# Minibinder variants against a leotiomyceta EthD domain-containing protein

The starting design was an 89-residue minibinder that laid its third and fourth helices across a mostly helical face of the target, an EthD domain-containing protein from leotiomyceta. All structures and outcomes here were computed, and none was measured at the bench.

Target sequence: MESQQLLALTICGYKKSDISEEDYRHYMTKVHAPLVAGLMEKYGFVSWNMTHNTSATRPEMAKLYDPQFANVADYDAIVQIVFKDVDDFVRMKADPHFMKSVTPDHEKFADTKRSKYVTHLREE

Starting binder sequence: MEIKELIDRLEEAVKDNPELKTALAERIKKARENLPSNFESQYDLVDAAFSKAAKEVNEGILSEDAYDKILDIAEELGEAFEEERKKNQ

Backbone model:
């Protein structure tokens, strides 16, 4: 049986202006992510990852600047979620815990009006 | 709600599920022993509650009603630990 083609959602986000970088990262990694990861496991998601740009890492990563790639994005965090079927994500979003807890939780740490997302095929 | 009360409620919520009770027992003990100073063990409890409850509901071992109760408690517990961490910042 050939493997099913995987899909991904990439969420690019910004910290709320009124919280510290440490509180943003800590909330996302220790409070928000465990809830969402548990739901992703319930609905059979393949994987996810989260990365942050911080005041400590941005200067070091600036050493990778290349004029050929001059349009440098400045997101504070990037989350990639990998799944087999869009309907799995639709069902997870309809889960009462997602609607009640995950969706409103974003307002505690993220500037949701600036968030962007990209849907794409995951090439293996 | 007080962190101690939330931990008590979590322990009560899993008491009739032997696998989940066993899986969380040491984490519950560590979370109680280290209040409020050892936040890593406290967040480990929250993470385990979410992941292990999700696994057991998928396996049919844990009922949906029990899963929902555990998630509600774990959500509130994570928030309470975070609020306490911020106070000690």
């Amino acid at each position: 049986m050939e493997s099913q083609q995987l899909l991904a959602l990439t969420i690019c986000g910004y910290k709320k202006s009124d919280i510290s970088e440490e509180d943003y990262r800590h909330y996302m990694t220790k409070v928000h992510a465990p809830l969402v990861a548990g739901l992703m496991e319930k609905y059979g998601f393949v994987s996810w990852n989260m990365t942050h740009n911080t005041s400590a890492t941005r200067p070091e990563m600036a050493k990778l600047y290349d004029p050929q790639f001059a349009n440098v994005a400045d997101y504070d965090a990037i989350v990639q979620i990998v799944f087999k079927d869009v309907d799995d994500f639709v069902r997870m979003k309809a889960d009462p815990h997602f609607m009640k807890s995950v969706t409103p939780d974003h307002e505690k740490f993220a500037d949701t009006k600036r968030s962007k997302y990209v849907t794409h095929l995951r090439e293996e | 709600m007080e962190i101690k009360e939330l931990i008590d409620r979590l322990e009560e919520a899993v008491k009739d599920n032997p696998e989940l009770k066993t899986a969380l027992a040491e984490r519950i003990k560590k979370a109680r022993e280290n209040l409020p100073s050892n936040f890593e063990s406290q967040y480990d409890l929250v993470d385990a509650a979410f992941s292990k409850a999700a696994k057991e509901v998928n396996e049919g071992i844990l009922s949906e009603d029990a899963y929902d109760k555990i998630l509600d408690i774990a959500e509130e517990l994570g928030e309470a630990f975070e609020e306490e961490r911020k106070k000690n910042q």

On helix 3, the binder's Phe50 covered target Pro34 and Leu35, while Asn58 hydrogen-bonded to the backbone of target Glu41 and Lys42. Helix 4 ran from target Lys42 past His97 to His26 and Asp23, making many polar contacts. Each variant was built on and compared with the reference, the best design up to that point. Residues belong to the binder unless marked as the target's.

1. Tyr67Phe + Asp68Asn made predicted binding much weaker. On helix 4, Phe67 kept the contact with target Lys42 and added target Leu39, but Asn68 lost the aspartate's hydrogen bond to target His97. Removing either the hydroxyl or the charge may have been the cost. The starting design remained the reference.

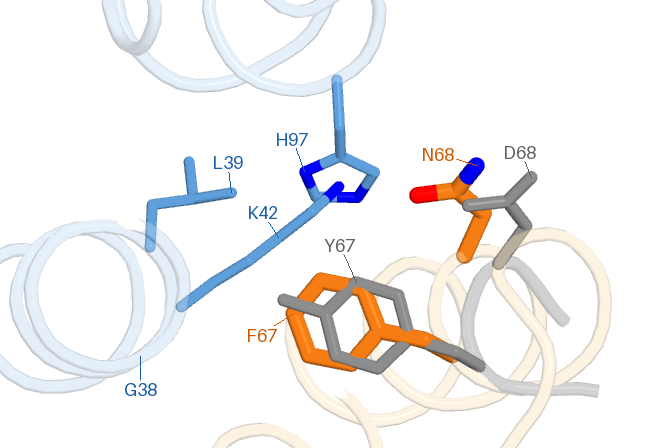
Tyr67Phe + Asp68Asn near target Leu39, Lys42 and His97, with old side chains in gray, new ones in orange and target residues in blue. Each close-up shows one of several predicted models, with close polar atoms joined by dashes; the discussion ignores those that don't recur across predictions.

2. With Tyr67Ser + Asp72Glu, computed binding went down sharply. Tyr67 had rested against target Lys42, and Asp72 had formed a salt bridge with target Lys100. The variant could not be placed reliably, so its contacts offered no explanation.

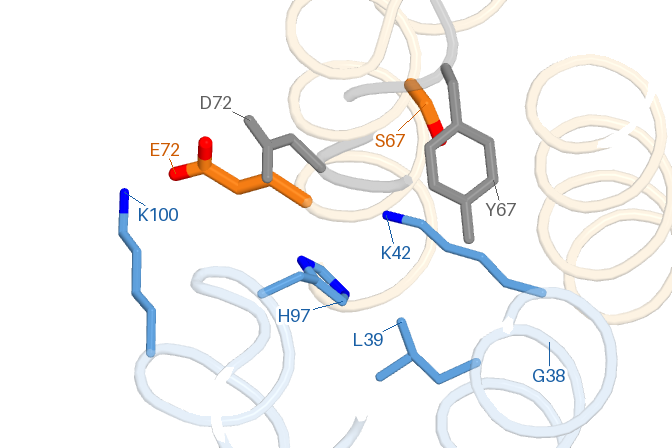
Tyr67Ser + Asp72Glu with target Lys42, His97 and Lys100.

3. Asn58Trp + Gly78Leu was expected to reduce affinity. Trp58 lay against target Lys42, Tyr43 and Gly44 but gave up the asparagine's backbone hydrogen bonds. Leu78, on helix 4, reached target Val31 and Leu35. The added nonpolar contact apparently did not repay the polar losses.

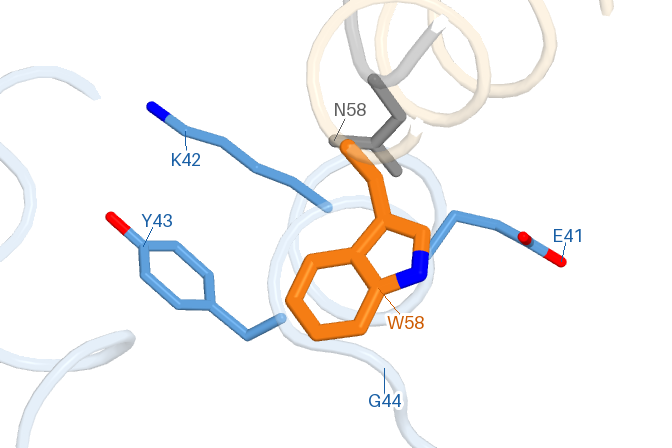
Asn58Trp beside target Glu41, Lys42, Tyr43 and Gly44.

4. Predicted binding was far weaker for Glu40Gln + Asp47Phe, both on helix 3. Neutral Gln40 could not keep the salt bridge to target Lys30, and Phe47 found no partner beyond target Pro34, which the aspartate already touched. Glu79 also lost its hold on target Tyr27, suggesting a wider shift.

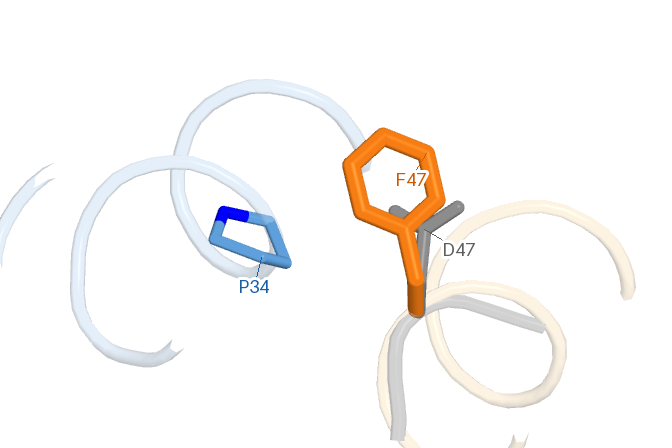
Asp47Phe next to target Pro34.

5. Ser51Lys + Leu71Met was predicted to boost binding. Position 51 only grazed target Glu41 before and after. On helix 4, Met71 kept the leucine's contact with target His97 and also reached target Leu39, while Glu75 gained a salt bridge to target Lys100. Methionine's long, flexible chain was a plausible cause, though it was not tested alone. This variant became the reference.

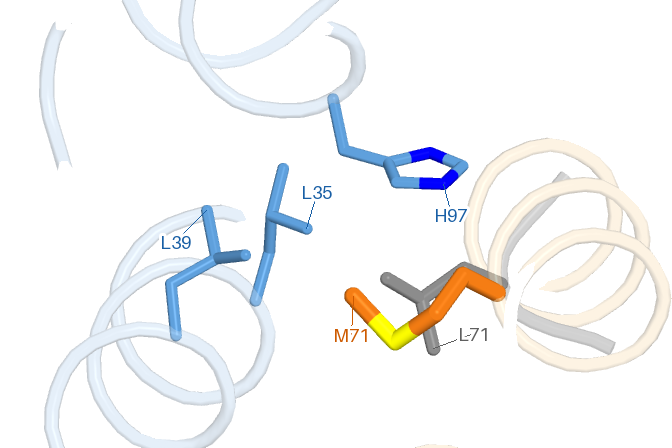
Leu71Met among target Leu35, Leu39 and His97.

6. Computed binding fell steeply with Glu64Asp + Glu82Lys, both on helix 4. The shorter Asp64 lost the salt bridge to target Lys42, and Asn58 let go of that region too. Lys82 dropped the hydrogen bond to target His26 and brought a positive charge near target Lys108. Both ends of the helix thus lost a polar link.

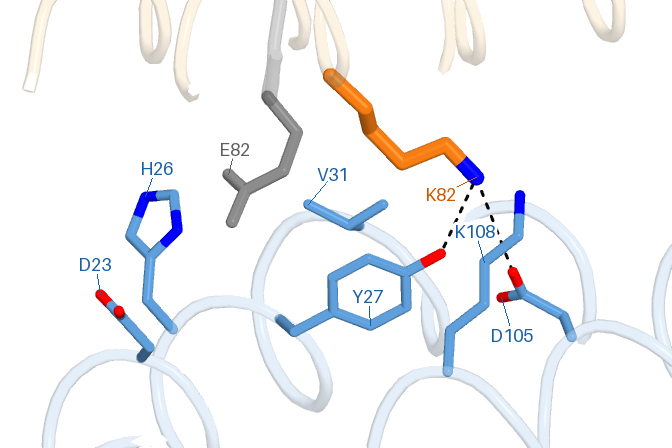
Glu82Lys with target Asp23, His26, Tyr27, Val31 and Lys108.

7. Glu82Val + Gln89His was expected to reduce affinity greatly. Val82, short and nonpolar, could not hydrogen-bond to target His26 and hardly reached target Tyr27 or Val31. At the binder's C-terminus, His89 lost the glutamine's hydrogen bond to target Asp23.

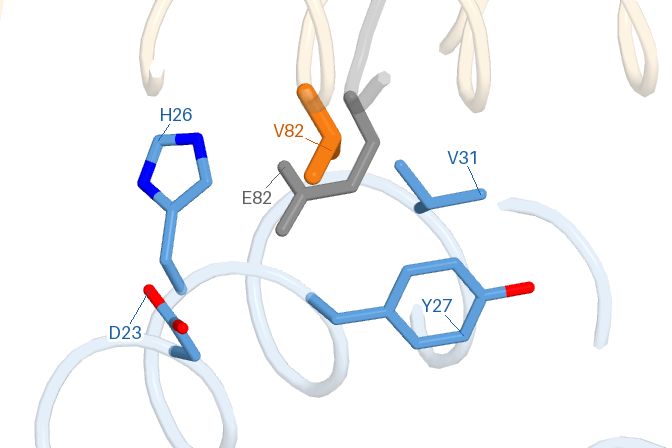
Glu82Val facing target Asp23, His26, Tyr27 and Val31.

8. For Glu40Ser + Met71Ile, predicted binding was weaker. Ser40 lost the salt bridge to target Lys30. Ile71 still met target His97 but not Leu39, perhaps because a branched chain reaches less far than methionine.

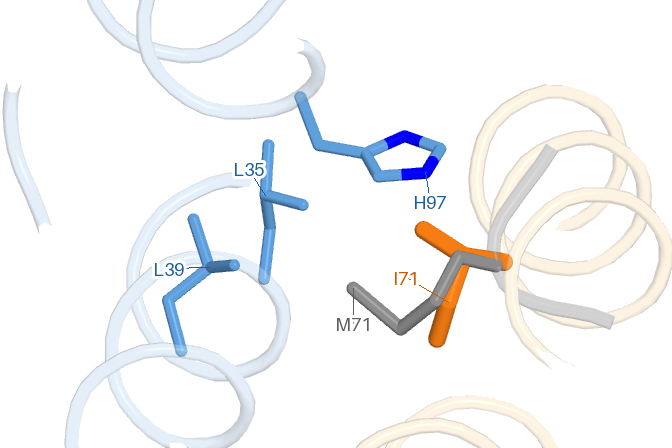
Met71Ile with target Leu35, Leu39 and His97.

9. Glu79Asp was predicted to diminish binding. This helix 4 position kept its salt bridge to target Lys108 but lost both its hydrogen bond and its packing with target Tyr27. Since the charge was unchanged, the missing methylene was the likely cause.

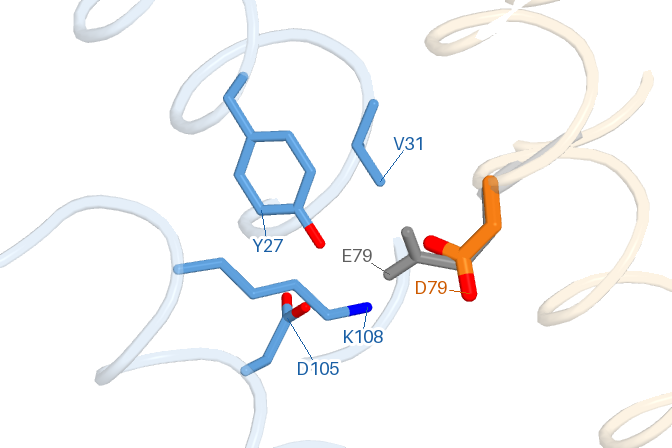
Glu79Asp near target Tyr27, Asp105 and Lys108.

10. Computed binding went up with Glu75Ile + Gly78Gln. Ile75 gave up polar links to target His97, Lys100 and Ser101, keeping only the contact with target Leu35. Gln78 filled space beside target Val31 and hydrogen-bonded to its backbone. A nonpolar neighbor for the target's leucine and a new backbone bond could each have helped, even though Met71 lost target Leu39 and Glu79 lost its bond to target Tyr27. This variant became the reference.

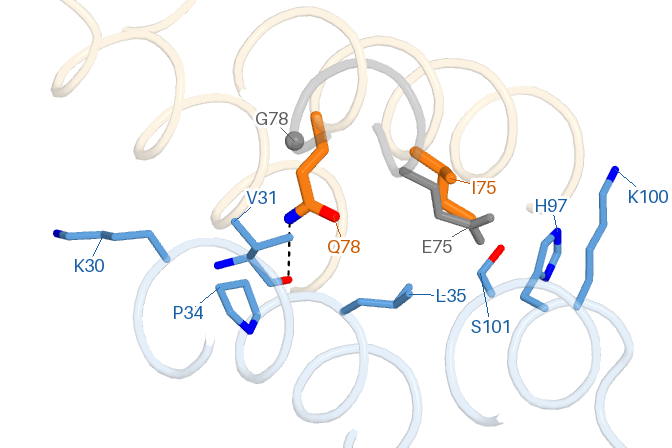
Glu75Ile + Gly78Gln with target Val31, Leu35, His97, Lys100 and Ser101.

11. Asp68Leu + Glu82Asp left predicted binding much weaker. Leu68 touched target His97 as the aspartate had. Asp82 stayed against target Val31 but no longer hydrogen-bonded to target His26. Lysine and valine had lost the same bond, suggesting that this position needed both length and an acceptor group.

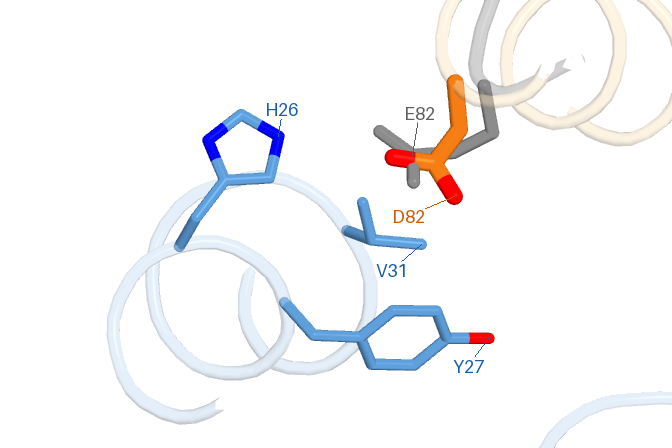
Glu82Asp beside target His26, Tyr27 and Val31.

12. Lys51Phe + Asp68Thr left computed binding about the same. Phe51 settled against target Glu41, which the lysine had only brushed, and Thr68 kept the contact with target His97. Tyr43 lost its bond to target His26 and its contact with target Lys30, so gains and losses may have canceled. The reference was kept.

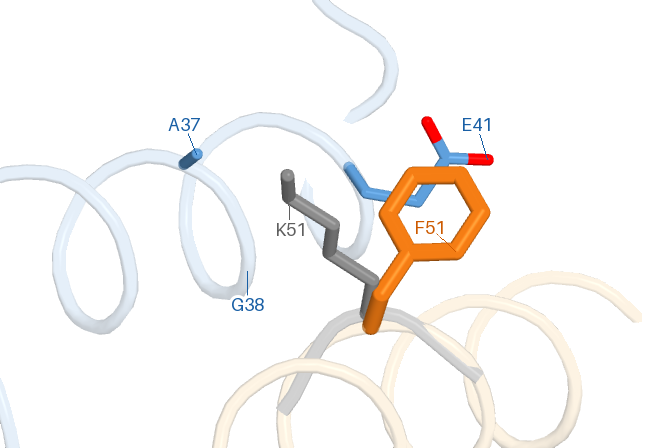
Lys51Phe near target Ala37, Gly38 and Glu41.

13. Phe50Val was expected to reduce affinity. Valine kept target Leu35 but lost Pro34, probably being too small to cover a nonpolar patch that the ring had spanned.

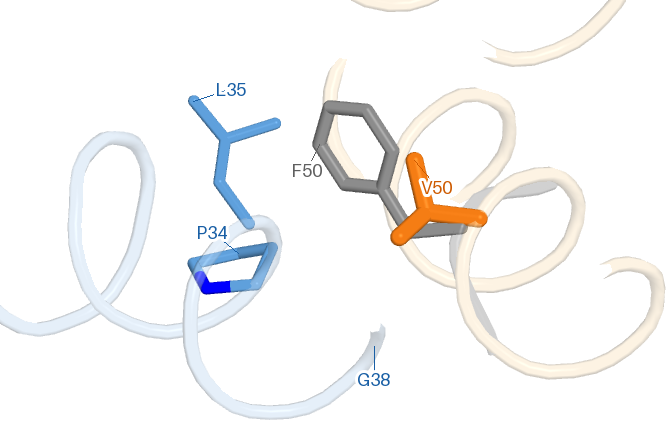
Phe50Val over target Pro34, Leu35 and Gly38.

14. Phe50Trp + Lys55His was predicted to diminish binding severely. Trp50 still touched target Pro34 and Leu35, and His55 still touched target Glu41. Ala54 lost contact with target Gly38, so the larger ring may have propped helix 3 away, but the contacts explained little of so large a drop.

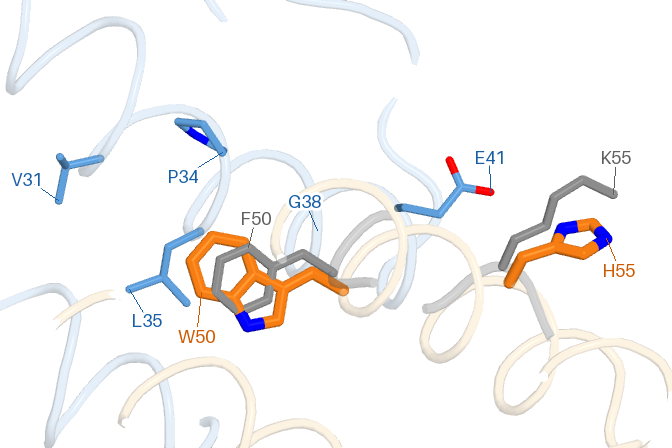
Phe50Trp + Lys55His with target Pro34, Leu35, Gly38 and Glu41.

15. Computed binding went far down for Tyr43Gln + Ala54Thr, both on helix 3. The binder's Tyr43 had lain against target His26 and Lys30, and Ala54 against target Gly38, Glu41 and Lys42. No dependable binding position emerged, so loss of the ring and crowding by threonine both remained guesses.

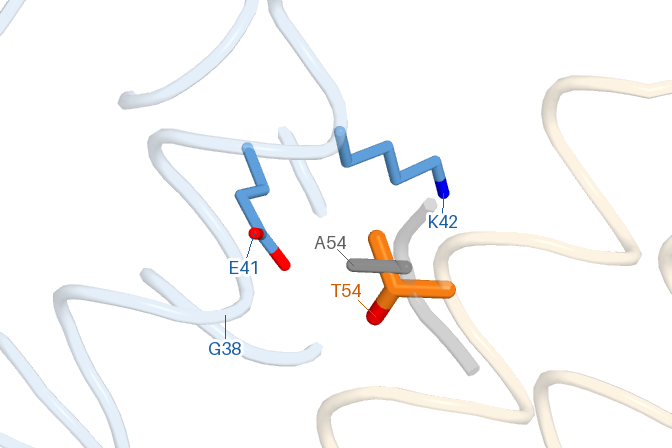
Ala54Thr opposite target Gly38, Glu41 and Lys42.

16. Arg85Glu gave weaker predicted binding. Near the end of helix 4, Glu85 still hydrogen-bonded to target His26 but no longer lay against it, and Glu82 lost target Val31. An acid was probably also a poor neighbor for target Asp23.

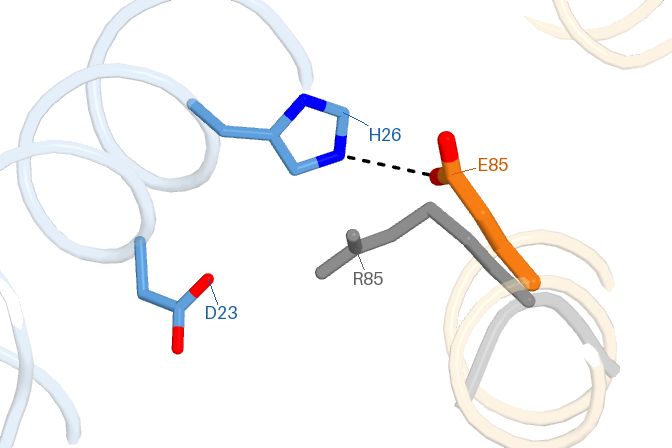
Arg85Glu near target Asp23 and His26.

17. With Val57Met + Asp68Tyr, computed binding went down. Met57 touched target Lys42 as valine had. Tyr68 kept target His97 and added a hydrogen bond to target Lys42, but Glu64 lost its salt bridge to that lysine. The larger side chains may have displaced a better partner.

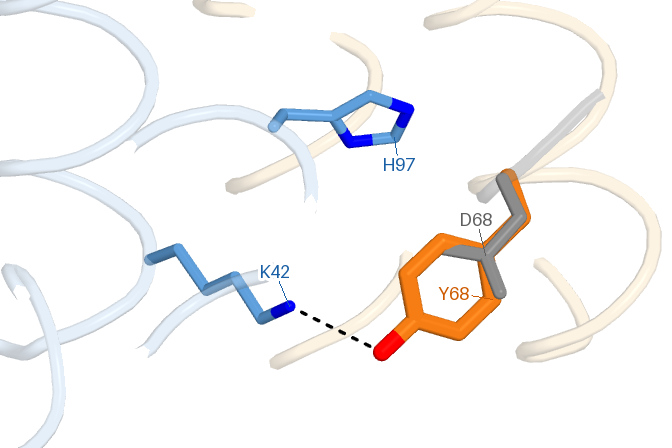
Asp68Tyr with target Lys42 and His97.

18. Ala54Gly was expected to enhance affinity. Without the methyl group, position 54 only skimmed target Gly38, Glu41 and Lys42, while Lys51 came to rest on target Ala37 and Tyr43 lost its bond to target His26. Less bulk may have let helix 3 sit closer, which would also fit the threonine result. This variant became the reference.

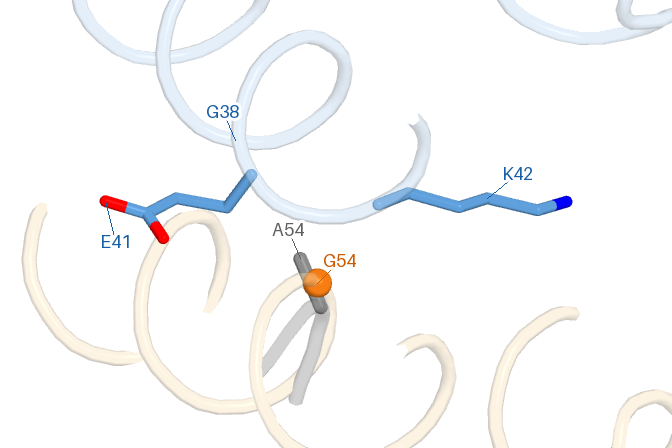
Ala54Gly facing target Gly38, Glu41 and Lys42.

The best design overall was variant 18, carrying Ser51Lys + Ala54Gly + Leu71Met + Glu75Ile + Gly78Gln. Its predicted binding was far stronger than the starting design's, and its interface was modelled with confidence.

Final binder sequence: MEIKELIDRLEEAVKDNPELKTALAERIKKARENLPSNFESQYDLVDAAFKKAGKEVNEGILSEDAYDKIMDIAIELQEAFEEERKKNQ

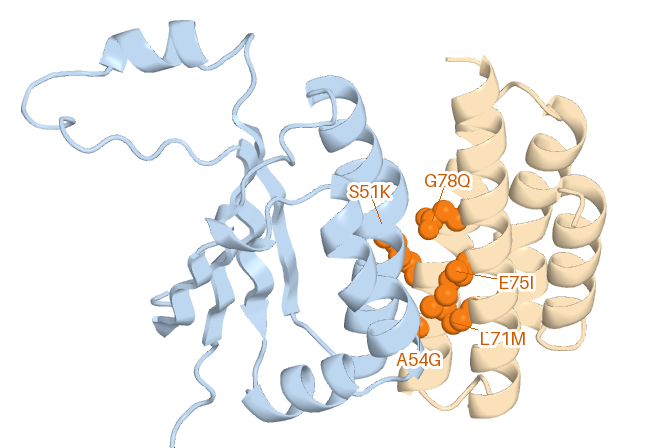
The final complex, with the target in pale blue, the binder in pale orange and side chains that differ from the start as orange spheres.

The predictions favored a nonpolar center with polar links at either end. Single substitutions gave the clearest evidence: phenylalanine over valine at 50 to cover target Pro34 and Leu35, glycine at 54 opposite target Gly38, full-length glutamate at 79, and arginine at 85 near target Asp23 and His26.

Paired substitutions pointed, less certainly, to methionine at 71 against target His97, isoleucine at 75 on target Leu35, and glutamine at 78 bonding to the backbone of target Val31. They also favored keeping Asn58, Glu64 and Tyr67 around target Lys42, and Tyr43 and Glu82 beside target His26. The changes to avoid, on these predictions, were shortening the interface glutamates, reversing the charge at 82 or 85, and adding bulk at 50, 54 or 58.